The target is a bacterial protein containing a DUF4406 domain. The site addressed here is almost entirely helical and mixes charged, polar and nonpolar side chains. All structures and binding changes described below are computational predictions rather than experimental observations.

Target sequence: MLYYTLATFSKTADMIIGVAGPYSADTEAQRQANLNRLNEAAAILLAKGHIPLIGINAALPVVDAAHVPDRYQAIMDISMAVIDKCEALLLIAESRGANMERDHILAKGLPVYYSIEEIPDRKI

Starting binder, an 85-residue minibinder and the initial lead: KLSAKEKLELLVKLVKKLAEEKFGKDNPEAKKRFYALLRNFEKDAESMSGEELEAFVEFFVNIFASLFEKHGIDAEPKFKEVLKQ

The binder's second and third helices face the target's helical stretch from R96 to K108, with target residues Y72, Q73, M76, M80 and E94 nearby.

## Mutant 1: D44N

Binder D44, in helix 2, forms a salt bridge with target R102, hydrogen-bonds to and packs against N99, and lies near the like-charged D103. With D44N, the binder is expected to bind much less tightly. The mutant cannot be placed on the target with confidence. Asparagine keeps the size of aspartate but not its charge, which suggests that pairing with R102 outweighs any repulsion from D103.

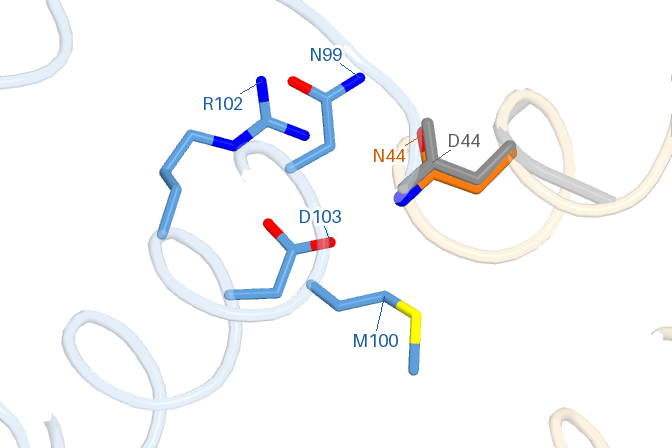
D44N overlaid on the lead's pose near target N99, M100, R102 and D103, with the old side chain gray, the new one orange and target residues blue. Each close-up shows one of several predicted models, with close polar atoms joined by dashes; the text follows the consensus of the predictions, so the two can differ.

## Mutant 2: L67M

Binder L67, in helix 3, only grazes target A107. L67M may render the binder far more potent at binding the target than the current lead. M67 packs against A107, probably because its longer, unbranched side chain can reach a small methyl group that leucine nearly misses. The mutant becomes the current lead.

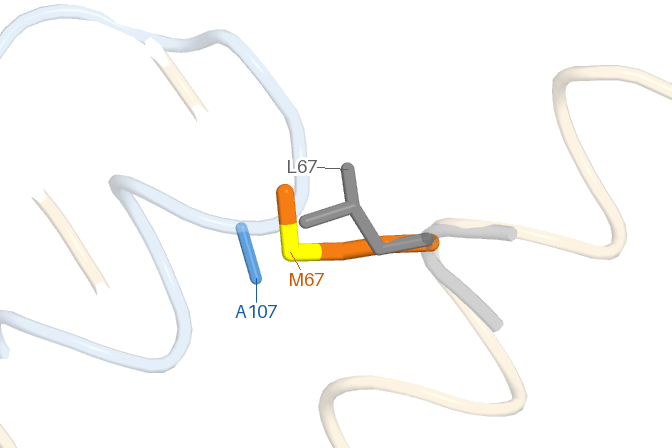
L67M beside target A107.

## Mutant 3: L37A and F41I

In helix 2, binder L37 packs against target D103, L106 and A107, and binder F41 against D103. The predicted effect of the pair on binding is strongly unfavorable. No reliable complex emerges. Both substitutions remove nonpolar bulk and may leave a gap over the target helix, but their contributions cannot be separated.

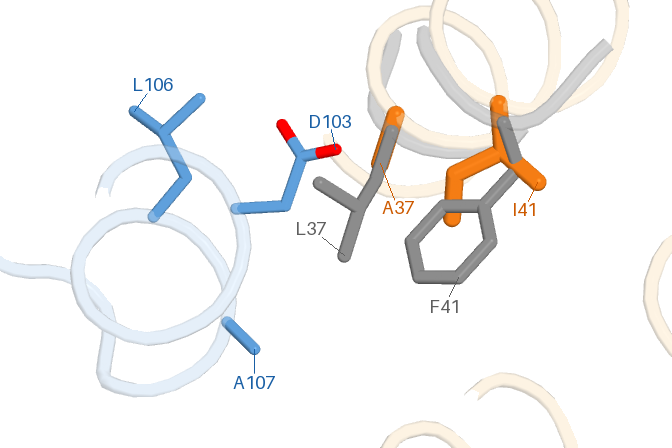
L37A and F41I overlaid on the lead's pose, with target D103, L106 and A107.

## Mutant 4: R33K and A55E

Binder R33, in helix 2, hydrogen-bonds to the backbone of target A107, while binder A55, in helix 3, makes marginal contact with target R96. With R33K and A55E, the design likely ranks above the current lead as a binder.

K33 has no persistent target contact, but binder K70 now supplies a hydrogen bond to the A107 backbone. E55 lies near the like-charged target D70. These contacts do not explain the gain, and neither substitution can be credited alone. Both are carried forward in the new lead.

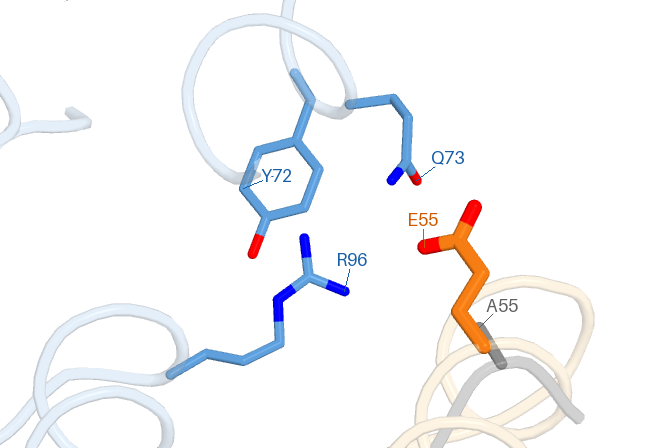
A55E with target Y72, Q73 and R96.

## Mutant 5: D44R and F59Y

Binder D44 engages target N99 and R102, close to the acidic E94 and D103. Binder F59, in helix 3, packs against target M100. With D44R and F59Y, the binder is expected to bind far more weakly. Its position on the target becomes uncertain. Arginine would face R102 with a like charge, and tyrosine adds a polar group to a nonpolar contact, so either could be responsible.

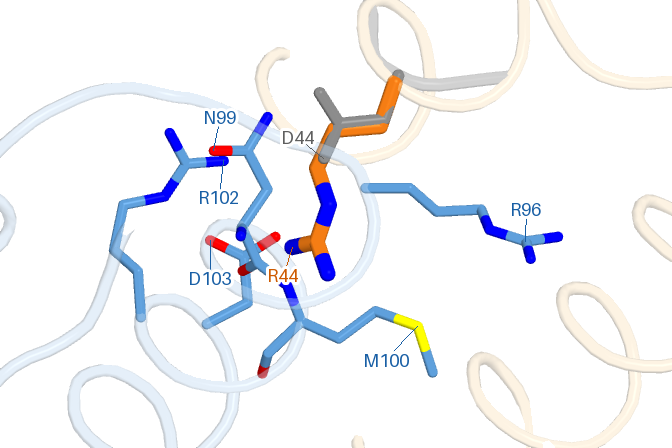
D44R overlaid on the lead's pose, with target R96, N99, M100, R102 and D103.

## Mutant 6: F59Y

Here only binder F59, the ring resting on target M100, is changed. F59Y may leave the binder much less potent at binding the target than the current lead.

Y59 hydrogen-bonds to target H104 but no longer packs against M100. Binder L37 also loses its contact with target L106, and binder D44 loses its hydrogen bond to N99 and moves away from E94. Accommodating the hydroxyl appears to shift the interface, at a cost that the new hydrogen bond does not repay.

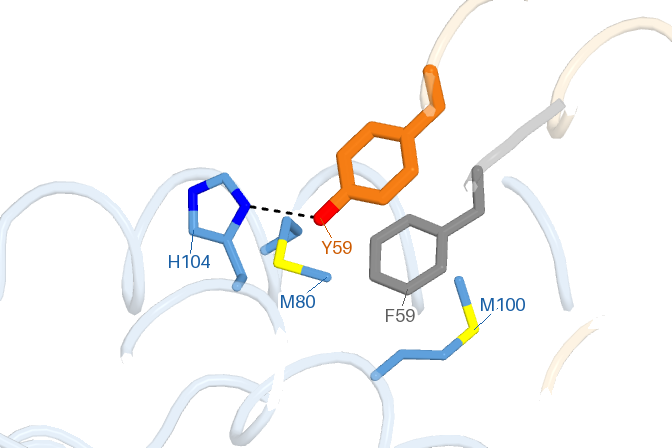
F59Y with target M80, M100 and H104.

## Mutant 7: N40L

Binder N40, in helix 2, packs against target R102 and D103 and hydrogen-bonds to D103. N40L is predicted to be highly unfavorable for binding. The mutant has no well-defined placement. Leucine is similar in shape but cannot donate a hydrogen bond, so it probably covers a charged patch without satisfying it.

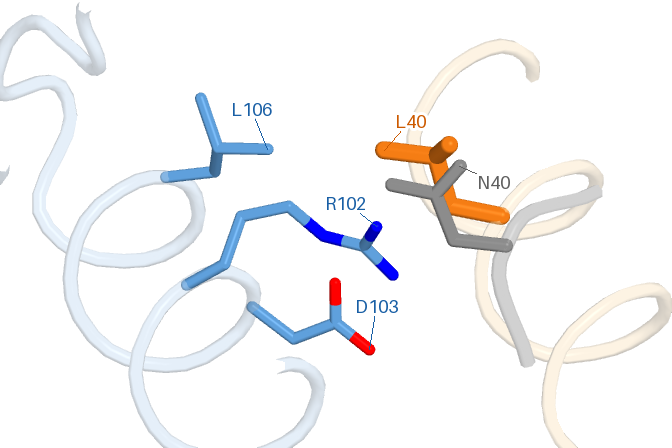
N40L with target R102, D103 and L106.

## Mutant 8: D44K

Binder D44 pairs with target R102 and N99, flanked by the target's acidic E94 and D103. With D44K, the design likely ranks far below the current lead as a binder. No dependable binding mode is found. Although lysine might seem suited to the two acids, every replacement tried here removes the negative charge and fares badly, pointing to R102 as the partner that matters most.

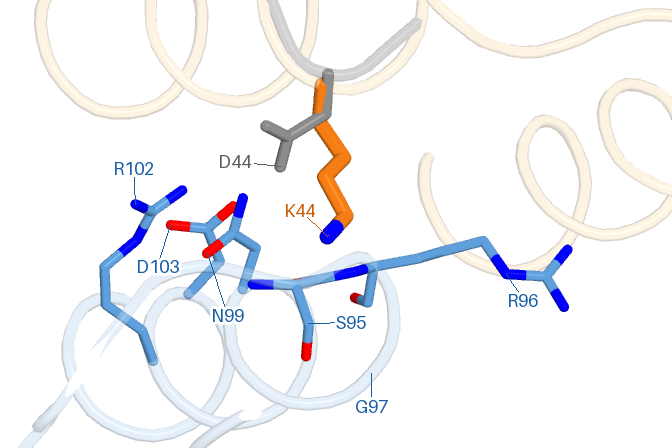
D44K overlaid on the lead's pose, with target S95, R96, G97, N99, R102 and D103.

## Mutant 9: I63F

Binder I63, in helix 3, packs against target H104 and A107. With I63F, the binder is expected to bind much less tightly. The arrangement of the two chains is unresolved. A rigid aromatic ring is plausibly too large for the space against the target helix.

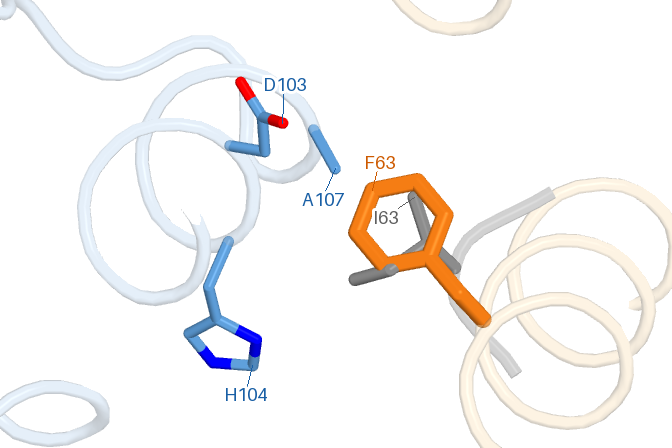
I63F with target D103, H104 and A107.

## Mutant 10: F41Y

Binder F41 packs against target D103. F41Y may make the binder far less potent at binding the target than the current lead. The mutant does not settle into a credible complex. A hydroxyl could in principle bond to the aspartate, but the result suggests that there is no room for it, or no suitably placed partner.

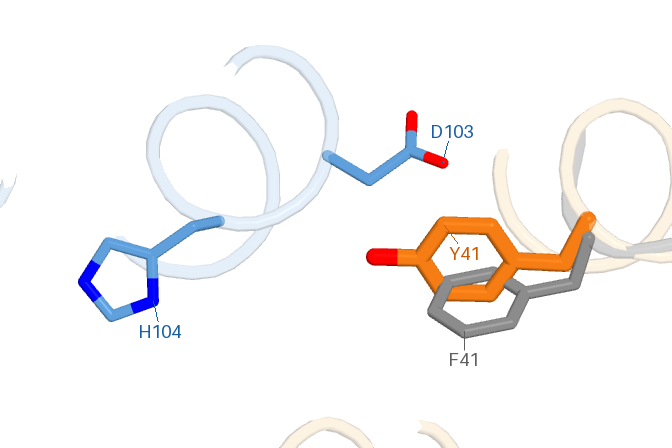
F41Y overlaid on the lead's pose, with target D103 and H104.

## Mutant 11: E52D and M67V

In helix 3, binder E52 packs against target R96 and forms a salt bridge with it, and binder M67 packs against target A107. Together, the substitutions are predicted to be unfavorable for binding.

D52 and V67 retain these contacts, although binder L37 loses target L106. Both new side chains are shorter and may hold their partners in a poorer geometry, but the loss cannot be assigned to either.

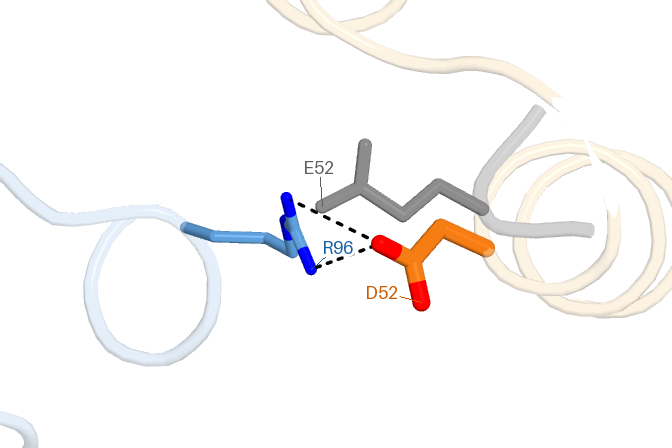
E52D beside target R96.

## Mutant 12: I63L

Binder I63 lies against target H104 and A107. With I63L, the design likely ranks above the current lead as a binder.

L63 keeps A107 and packs against target D103 in place of H104. Binder E55 also leaves the vicinity of target D70 and packs against Y72. Leucine has the same volume as isoleucine but branches farther from the backbone and favors helices more. It may therefore fit better without the bulk of phenylalanine. The mutant becomes the current lead.

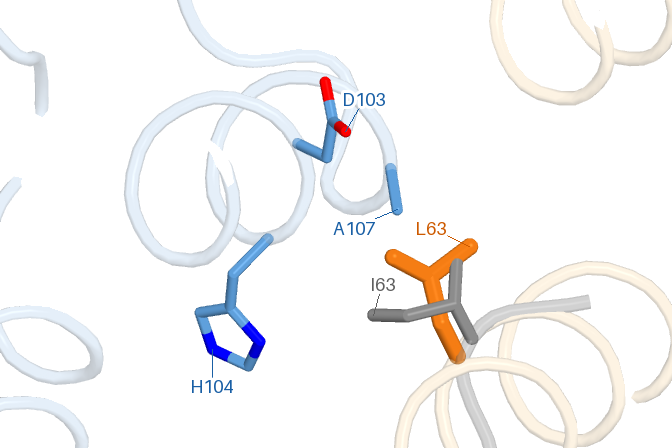
I63L with target D103, H104 and A107.

## Mutant 13: E46K

Binder E46, in helix 2, has no persistent contact with the target. With E46K, the binder is expected to bind about as tightly as before. K46 likewise stays clear of the target, which probably explains why charge reversal is tolerated. Elsewhere, binder K43 gains a salt bridge with target E94, and binder E55 loses its packing against Y72. The substitution is not carried forward.

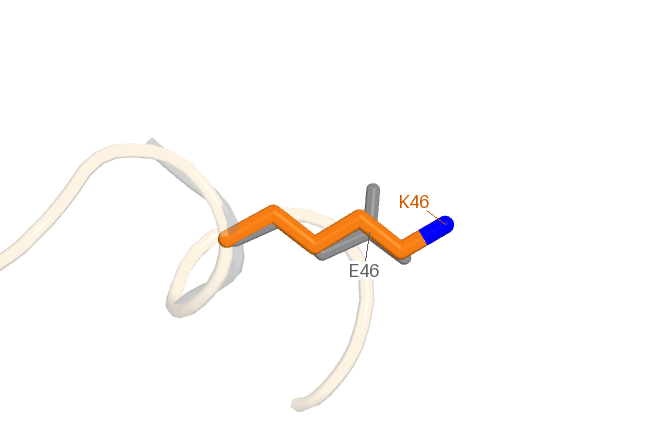
E46K, with no target residue close enough to be drawn.

## Mutant 14: N40L

This substitution is now made in the lead containing L63, where binder N40 packs against and hydrogen-bonds to target D103. N40L may render the binder much less potent at binding the target than that lead. Again no trustworthy placement is obtained, supporting a need for a polar partner to D103 in both backgrounds.

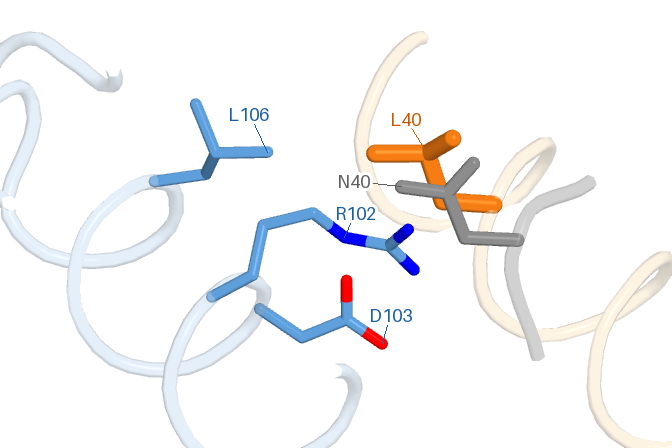
N40L near target R102, D103 and L106.

## Mutant 15: F56N

Binder F56, in helix 3, packs against target M100. The computed effect of F56N on binding is strongly unfavorable. The model cannot position the mutant reliably. A small polar amide is presumably a poor substitute for a ring covering methionine, and it may also weaken the binder's own helix.

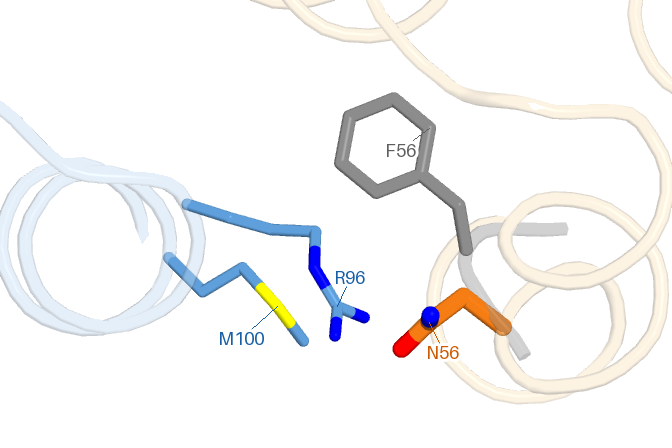
F56N overlaid on the lead's pose, with target R96 and M100.

## Mutant 16: K70W

Binder K70, in helix 3, now only brushes target A107 and K108. With K70W, the design likely ranks far below the current lead as a binder. No convincing complex is obtained. Such light contacts do not account for so large a loss, although the bulky indole may crowd the edge of the interface.

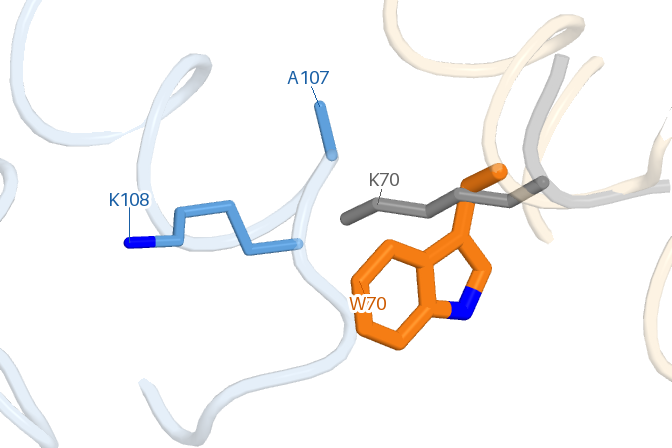
K70W with target A107 and K108.

## Mutant 17: L37V

Binder L37 spans target D103, L106 and A107. With L37V, the binder is expected to bind far more weakly.

V37 retains only a faint contact with L106. Binder N40 gains packing against target R102, while binder E55 loses Y72. Valine seems too short to bridge the three target residues, consistent with the earlier result for the mutant containing L37A.

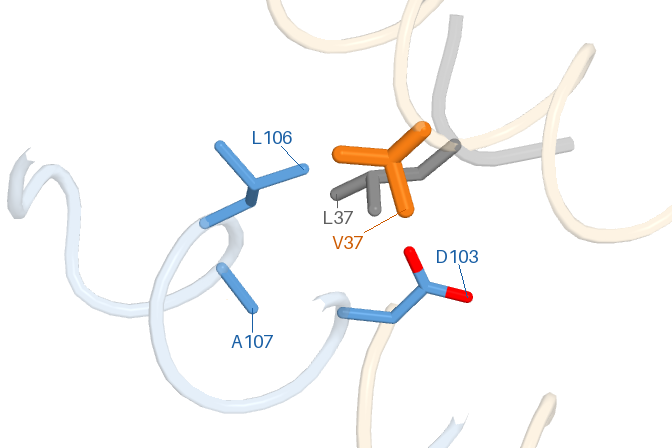
L37V with target D103, L106 and A107.

## Mutant 18: F59P

Binder F59 packs against target M80 and M100. F59P may leave the binder far less potent at binding the target than the current lead. The complex is no longer predicted with confidence. Proline removes the ring that meets both methionines and probably distorts helix 3 as well.

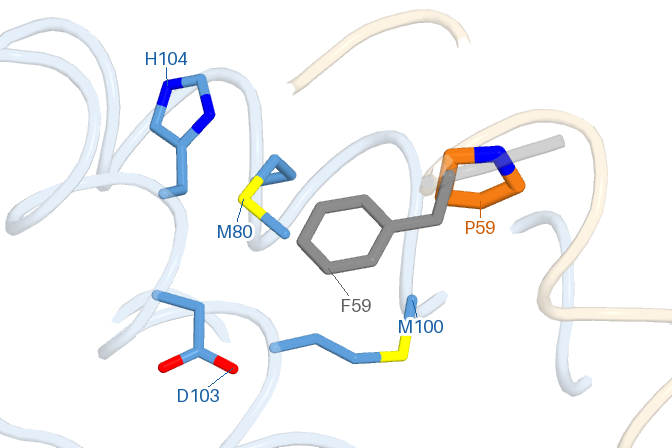
F59P overlaid on the lead's pose, with target M80, M100, D103 and H104.

## Final design and target preferences

The best design is mutant 12, which carries R33K, A55E, I63L and L67M. It is predicted to bind much better than the starting binder, and its interface is modelled with confidence.

Final sequence: KLSAKEKLELLVKLVKKLAEEKFGKDNPEAKKKFYALLRNFEKDAESMSGEELEEFVEFFVNLFASMFEKHGIDAEPKFKEVLKQ

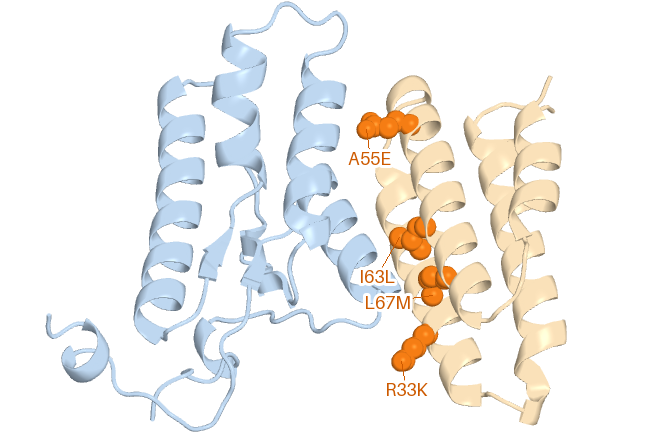
The final complex, with the target pale blue, the binder pale orange and side chains that differ from the start as orange spheres.

The predictions favor closely fitted nonpolar side chains along the target helix. Binder L37, L63 and M67 converge on target A107, with L37 also reaching D103 and L106, and L63 reaching D103. Phenylalanine is preferred at binder positions 41, 56 and 59, where F41 lies against target D103, F56 against M100, and F59 against M80 and M100.

The polar part of the site favors an acid at binder position 44, facing target R102 and N99, and a hydrogen-bonding side chain at position 40, facing D103. Binder E52 and E55 both form salt bridges with target R96 in the final model, and binder M48 packs against it, although none of the three is tested alone.

The predictions argue against neutralizing or reversing the charge of binder D44, placing leucine at 40, shortening L37, or introducing large rings at 63 or 70. They also disfavor tyrosine at 41 or 59, asparagine at 56 and proline at 59.